# Fitting a minibinder to a DUF1540 protein

The target is a DUF1540 domain-containing protein, or possibly one domain of it, from unclassified Candidatus Omnitrophota.

Target sequence: MDMKMPAVNQCNADQCAYNSDNQCHAIAITIGDENNPLCDTAFKYSTKGGVPELAGSVGACKVTSCKLNKSLECSSGGIEVKMHSNNPACNTFQTK

Starting binder, 94 residues: MLDLLEKRLLKFAKKVGSPELEKFVKEVFKQLKKEGRPYDESEYKLHNFNQIPDAKDDEGLKRFEITLWRKKDGPLKLVAEVDSDGDVDIEEVN

Predicted complex (target, then binder):
Amino acid sequence: MDMKMPAVNQCNADQCAYNSDNQCHAIAITIGDENNPLCDTAFKYSTKGGVPELAGSVGACKVTSCKLNKSLECSSGGIEVKMHSNNPACNTFQTK
Amino acid sequence: MLDLLEKRLLKFAKKVGSPELEKFVKEVFKQLKKEGRPYDESEYKLHNFNQIPDAKDDEGLKRFEITLWRKKDGPLKLVAEVDSDGDVDIEEVN
């Protein structure tokens, strides 16, 4: 039985410690600041982290108002993260 | 089952070729077993699992985080430092 972890196909939060070349290199991220579809894992930092050989995946999504959210997992085939105002957010979010 | 989650995370670490990440994963699950709980995969959901940026003045010291959401007890966040000898200094963060 596999845990469902869709890929983060693109992320333009280029100041995030895990972002390199518009790709997320965290291993597993969390989407949701309470019920807002913000990337909860992102943080701005001058030194990069992550694992450059991996593309990041969504571990959990706390946004229960998203129709793709099934038991705190994302059922999409992949997500895109984009800056909204000053915060990286799941741009794949769809309201019920 | 925790064994399945551990195996999946070790597979990621081996794919990367990071012995420090492998040691981190093993120490996480050693600590979970120390808590004496019967575990299955439905009790835990992976929230975060990342290599944190290195401290600027110690590139030999790797840092990692994992957050597991426990169905009954909420988030369990563990942070670790792994040195070049493979010694793991892991702590639970509230």
């Amino acid at each position: 039985m596999d845990m469902k972890m869709p890929a983060v196909n693109q992320c333009n939060a280029d100041q995030c410690a895990y972002n390199s070349d518009n790709q997320c290199h965290a291993i597993a991220i969390t989407i949701g600041d309470e019920n807002n579809p913000l990337c909860d894992t992102a943080f701005k930092y001058s030194t990069k982290g992550g694992v450059p050989e991996l593309a990041g995946s969504v571990g959990a999504c706390k946004v229960t108002s998203c129709k793709l959210n099934k038991s705190l997992e994302c059922s999409s085939g992949g997500i895109e993260v984009k800056m909204h105002s000053n915060n990286p957010a799941c741009n794949t979010f769809q309201t019920k | 089952m925790l064994d399945l989650l551990e195996k999946r995370l070790l597979k990621f670490a081996k794919k990367v070729g990071s012995p420090e990440l492998e040691k981190f994963v093993k120490e996480v699950f050693k600590q979970l077993k120390k808590e004496g709980r019967p575990y299955d995969e439905s009790e835990y959901k992976l929230h975060n699992f990342n290599q944190i940026p290195d401290a600027k003045d110690d590139e030999g010291l790797k840092r990692f985080e994992i957050t597991l959401w426990r169905k009954k007890d909420g988030p369990l966040k563990l942070v670790a430092e792994v040195d070049s000898d493979g010694d793991v200094d892991i702590e639970e963060v509230n």

The site centers on the target's strand I27 to T30 and the surrounding loops. The binder lays its first strand alongside, with its first helix against the target's M3, V51 and L54. All structures and outcomes here are computer predictions, and real binding may differ. Substitutions always refer to the binder.

1. What does H47T+Q51H do to binding? H47 hydrogen-bonds through its backbone to the target's T30 and rests on A60 and K62, while Q51 pairs backbones with target G50. Predicted binding suffers. The variant has no reliable placement, so neither substitution can be singled out.

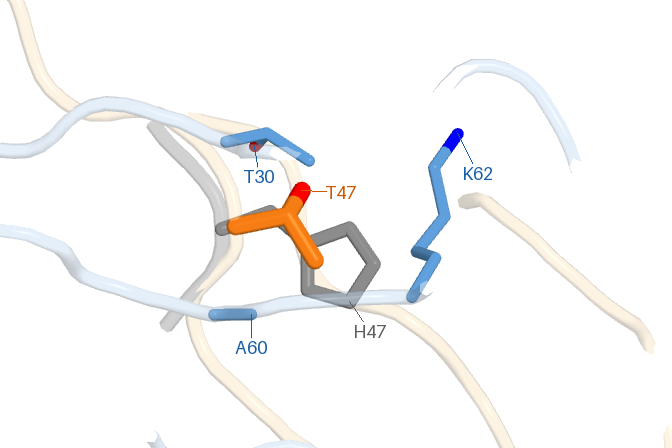
H47T near target T30, A60 and K62, with the old side chain gray, the new one orange and target residues blue, as in all close-ups. Dashes in these pictures mark polar contacts in a single prediction; the text follows the consensus of the predictions, so the two can differ.

2. Does K15M+F49L+N50H gain or lose affinity? K15 touches the target's L54, F49 pairs with its I27 and A28, and N50 sits on its Y18 and A26. Predicted affinity falls sharply. No convincing complex forms, perhaps because two neighboring strand positions change together.

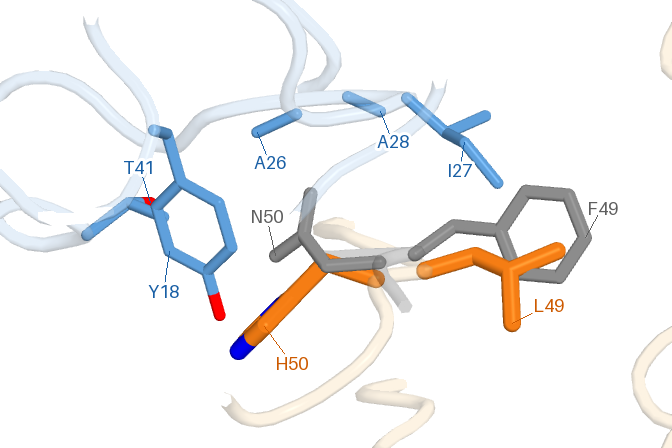
N50H and F49L beside target Y18, A26, I27 and A28.

3. Does L46T make a better binder? L46 lies against the target's M3 and A28. No, it is predicted to be no different. Threonine only grazes target M3, G59 and A60, suggesting that leucine's nonpolar contacts contribute little at this stage.

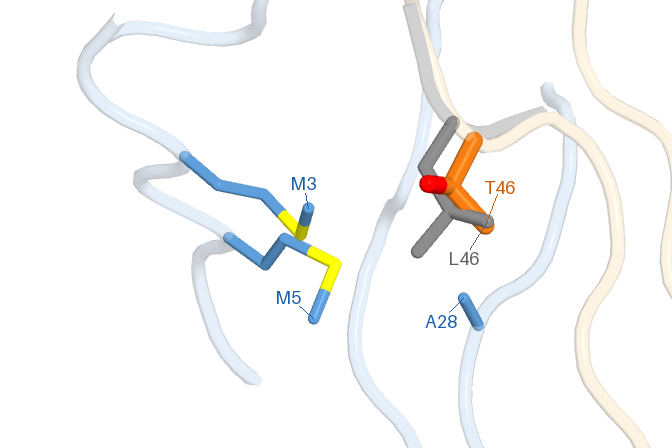
L46T with target M3, M5 and A28.

4. Would V16A make the complex more or less stable? V16, on the first helix, touches the target's V51 and L54. More stable, the model predicts, and this becomes the current lead. Alanine keeps only the L54 contact. Its smaller side chain may let the helix settle more comfortably.

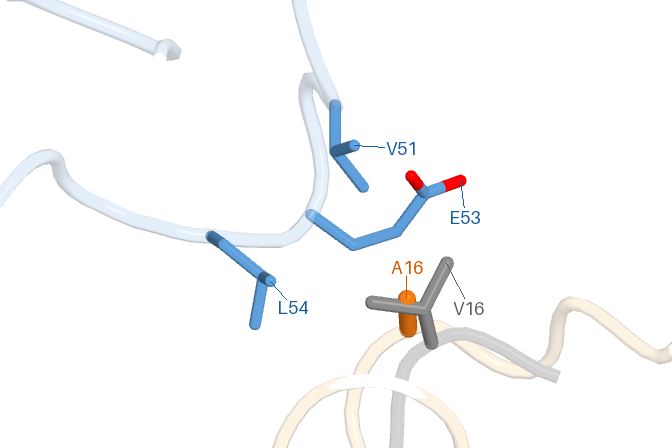
V16A facing target V51, E53 and L54.

5. Would F12A+A16M+F49I strengthen the grip? F12 covers the target's M5, I27 and L54, A16 meets L54, and F49 lies on I27. No, the predicted grip is far weaker, with no dependable binding position. Removing two aromatic rings could hollow out the nonpolar contact, and methionine may crowd position 16.

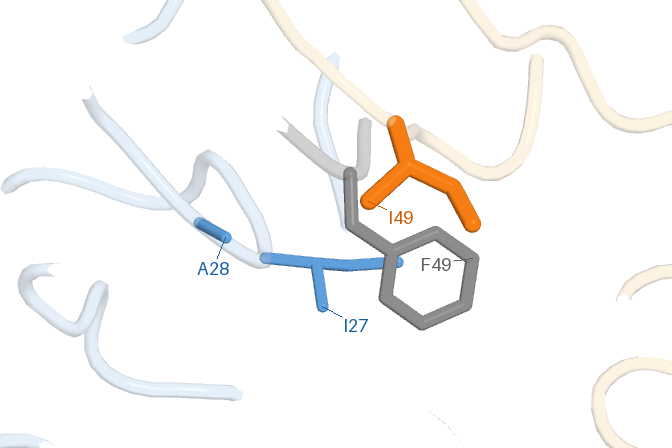
F49I next to target I27 and A28.

6. How does H47L+N48G+Q51M affect binding? H47 and N48 hydrogen-bond to the target's T30, N48 also to T41, and Q51 to target G50. Binding is predicted to be badly impaired, and the model cannot place the binder with confidence. Glycine removes the side-chain hydrogen bonds and may loosen the strand, though it is not tested alone.

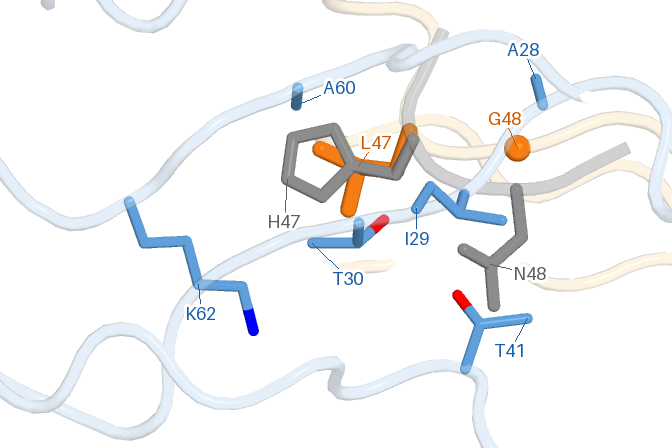
H47L and N48G laid onto the earlier design's pose, near target T30, T41 and A60.

7. Does N50V gain or lose affinity against the current lead? N50 touches the target's Y18 and A26 and hydrogen-bonds to its I27 backbone. Neither: predicted affinity holds, and the lead stays. Valine keeps both packing contacts, while that hydrogen bond and binder R8's salt bridge to target D2 disappear. Valine's liking for strands may compensate.

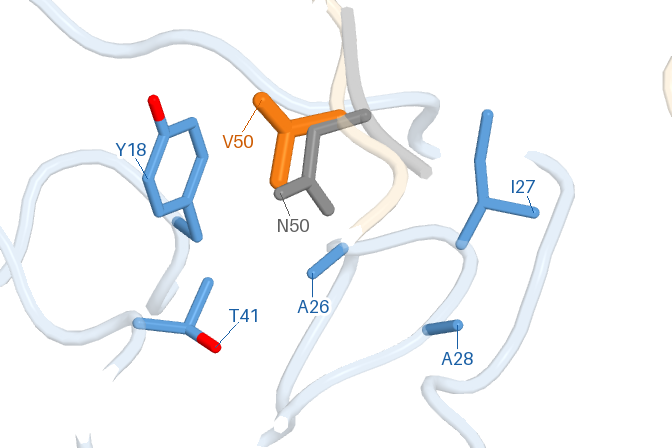
N50V among target Y18, A26 and I27.

8. Is the binder better with F49V? F49 pairs backbones with the target's I27 and A28 and leans on I27. No, it is predicted to be far worse. Valine preserves those contacts, but binder F12 and A16 lose target L54, and R8 loses its salt bridge. The ring probably supports the packing that holds the helix against the target.

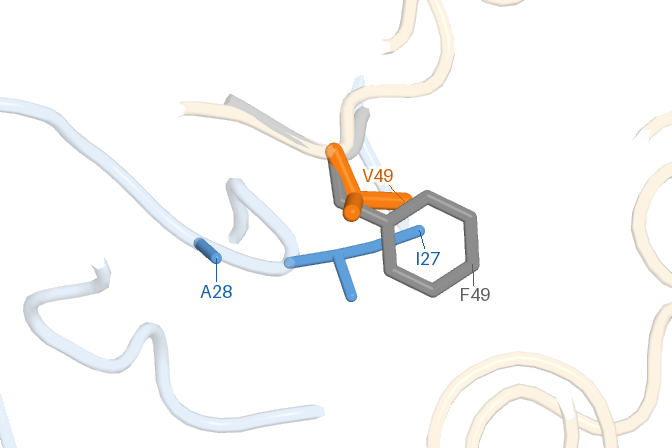
F49V beside target I27 and A28.

9. Would I52M leave the complex more or less stable? I52, in a loop, just brushes the target's Y18 and G49. Computed stability is about equal. Methionine is similarly peripheral, and the small contact gains and losses nearby seem to cancel.

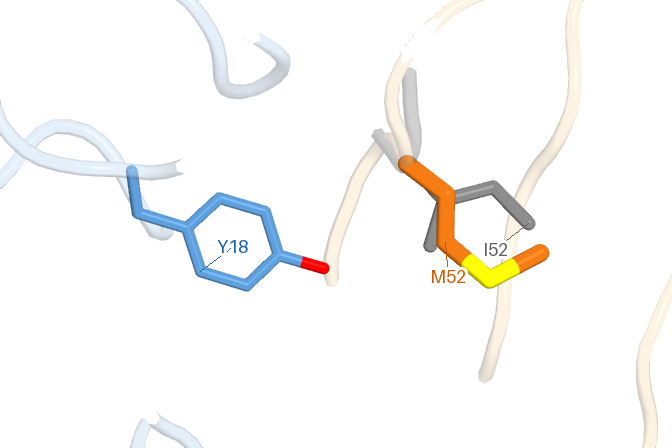
I52M near target Y18.

10. Would H47S+N48S+N50V tighten the hold? H47 and N48 bond to the target's T30, with A60 and T41 as further partners, and N50 rests on its Y18 and A26. Yes, predicted binding strengthens, giving a new lead. S47 pairs backbones with target T30 and A60 and adds a side-chain bond to T30, S48 touches I29, and V50 keeps the packing. Since N50V alone is neutral, the serines probably matter, perhaps by letting the backbones draw closer.

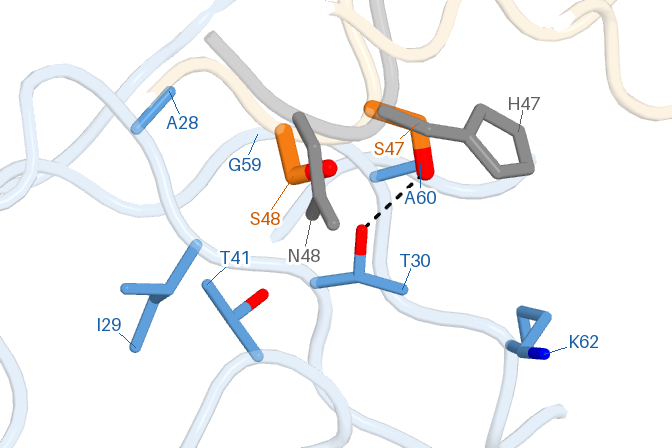
H47S and N48S along target I29, T30 and A60.

11. What does F49Y+V50L do to binding? F49 sits on the target's I27, and V50 on its Y18 and A26. The model expects weaker binding. Both keep their partners and leucine also reaches target T41, but binder S47 loses its backbone pairing with T30 and L46 leaves A28. The added bulk may nudge the strands apart.

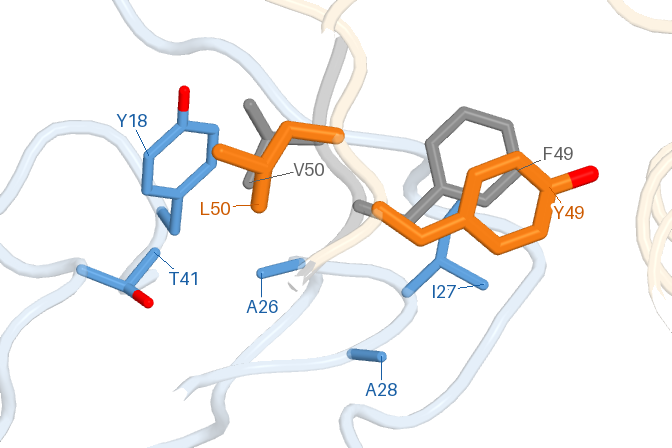
V50L and F49Y with target Y18, A26, I27 and T41.

12. Does affinity rise or fall with L46I? L46 now touches the target's M5 and A28 and pairs backbones with A60. Predicted affinity is conserved. Isoleucine gives up only A28, again suggesting some latitude here.

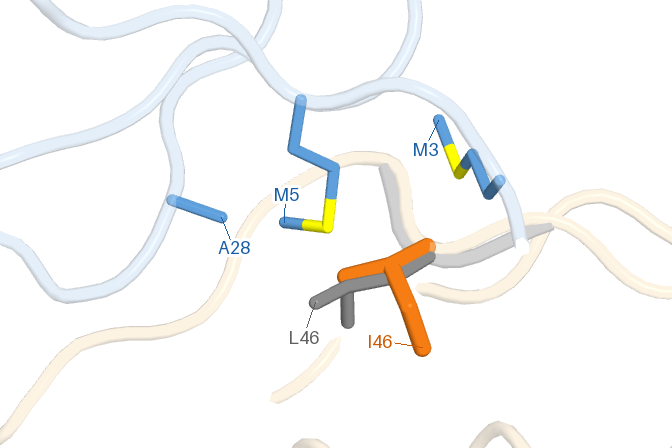
L46I near target M3, M5 and A28.

13. Does M1S+W69I improve the binder? M1 has no lasting target contact, while W69, on the second strand, lies against the target's K62 and L72. Yes, the prediction improves, and both carry forward. S1 stays free and I69 keeps only L72. Shedding the bulky ring may ease the fit, but the substitutions are not tested separately.

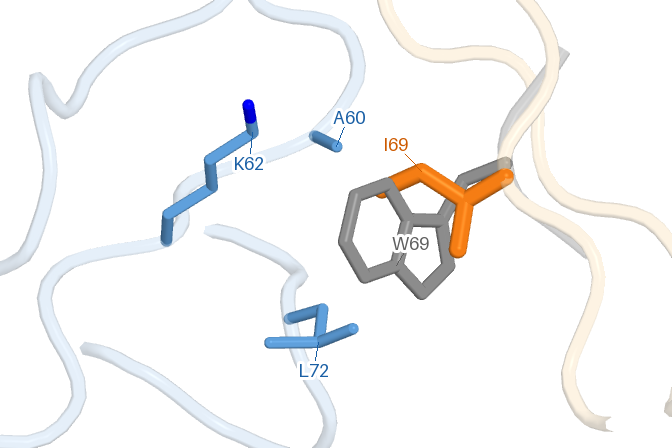
W69I beside target A60, K62 and L72.

14. With R8K, is the complex more or less stable? R8 hydrogen-bonds to the target's M3 backbone and touches M5. It is expected to be about as stable, so arginine stays. Lysine keeps M5 and swaps the hydrogen bond for a salt bridge to target D2, apparently an even trade.

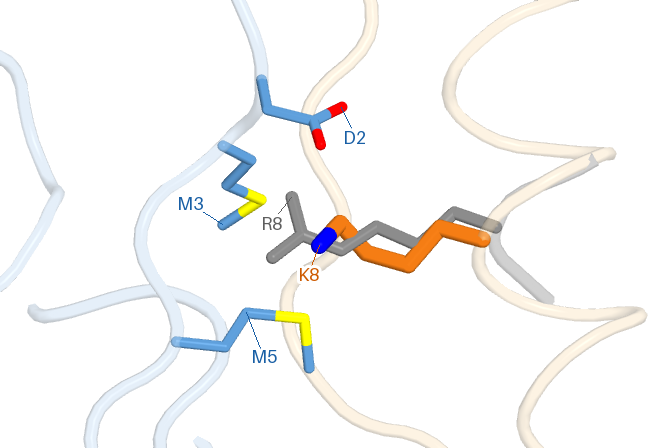
R8K with target D2, M3 and M5.

15. Would L4S+F12L+I52P strengthen the grip? L4 has no regular target partner, F12 touches the target's M5 and I27, and I52 skims its Y18 and G49. Yes, the modelled grip is stronger, and this takes the lead. S4 hydrogen-bonds to target D2, L12 shifts to L54, and P52 remains marginal, while binder V50 loses A26. The new bond, repacking or a stiffer loop could each contribute.

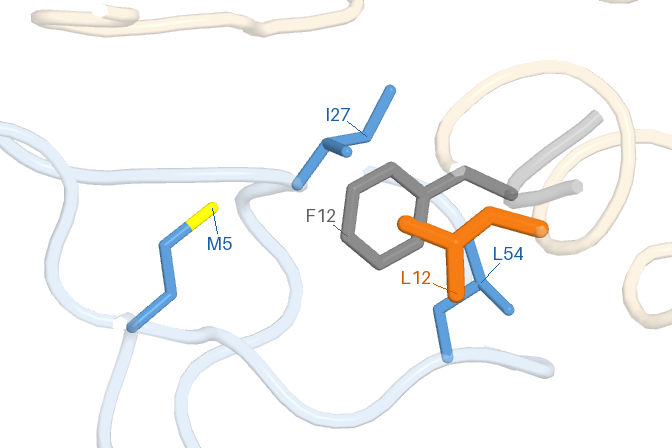
F12L among target M5, I27 and L54.

16. What effect does K56E have on binding? K56 sits in a loop without consistent target contact. Predicted binding is unchanged. Glutamate finds no partner either, which probably explains why reversing the charge matters so little.

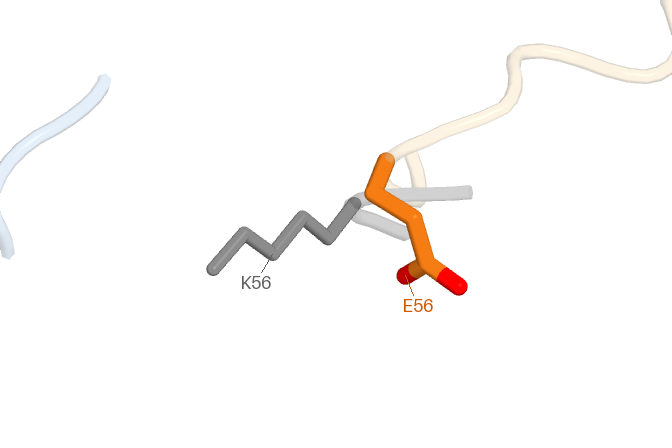
K56E, with no target residue close enough to draw.

17. Does D3K+P38D+D54P gain or lose affinity? None of these binder residues steadily touches the target. Neither: computed affinity stays about level. Only P54 comes within reach, grazing target K48, so the changes seem too remote to count.

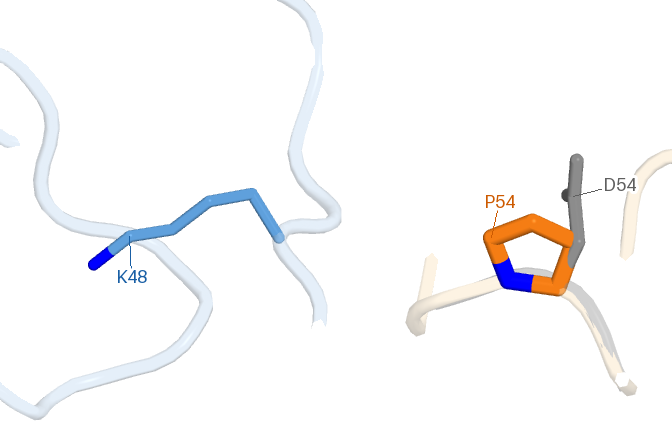
D54P near target K48.

18. Does L46F+S47R+P52N make a better binder? L46 touches the target's M5, A28 and A60, S47 bonds to its T30 and A60, and P52 brushes its Y18 and G49. No, the prediction is far worse. F46 spreads onto target M3 and G59, N52 bonds to Y18, and R47 forms a salt bridge with D40. However, R47 also approaches the positive target K62, and the backbone pairings at binder positions 46 and 47 vanish. Crowding and repulsion probably outweigh the new contacts.

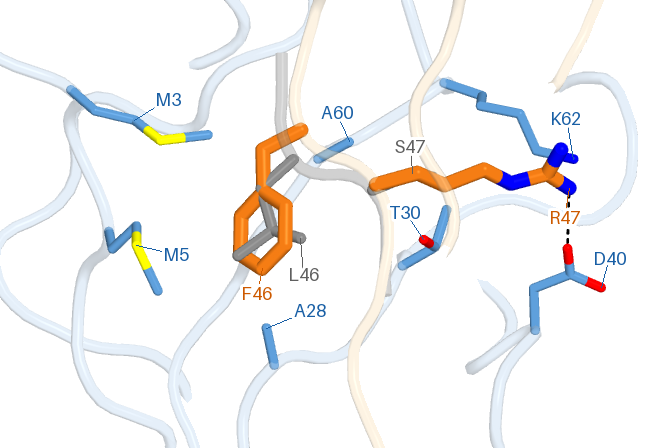
S47R and L46F near target M3, T30, D40, A60 and K62.

The best design comes from round 15. It carries M1S+L4S+F12L+V16A+H47S+N48S+N50V+I52P+W69I and is predicted to bind far better than the start, with a confidently modelled interface.

Final sequence: SLDSLEKRLLKLAKKAGSPELEKFVKEVFKQLKKEGRPYDESEYKLSSFVQPPDAKDDEGLKRFEITLIRKKDGPLKLVAEVDSDGDVDIEEVN

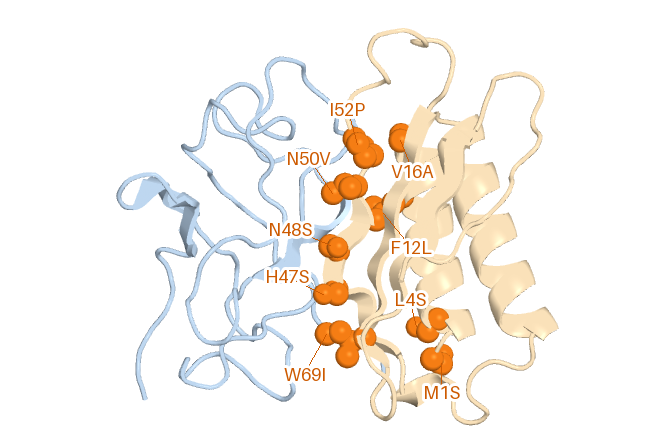
The whole final complex, with the target pale blue, the binder pale orange and side chains that differ from the start as orange spheres.

The predictions favor a binder strand, positions 46 to 50, that pairs closely with the target's I27 to T30 and A60. They favor phenylalanine at 49, modest side chains at 46 and 50, and small serines at 47 and 48, although the serines are only tested together. Just beyond, Q51 pairs with target G50, and P53 nestles against target F43, Y45 and T47 to G49.

On the helix, the favored arrangement is a small alanine at 16 and a nonpolar leucine at 12 facing target L54, with serine at 4 and a positive residue at 8 toward the target's N-terminus. Isoleucine at 69 suffices to reach target L72, and binder positions 3, 38, 54 and 56 appear tolerant. The predictions argue against shrinking F49 and against bulk along the pairing strand, especially a large positive residue near target K62, even when it brings extra contacts.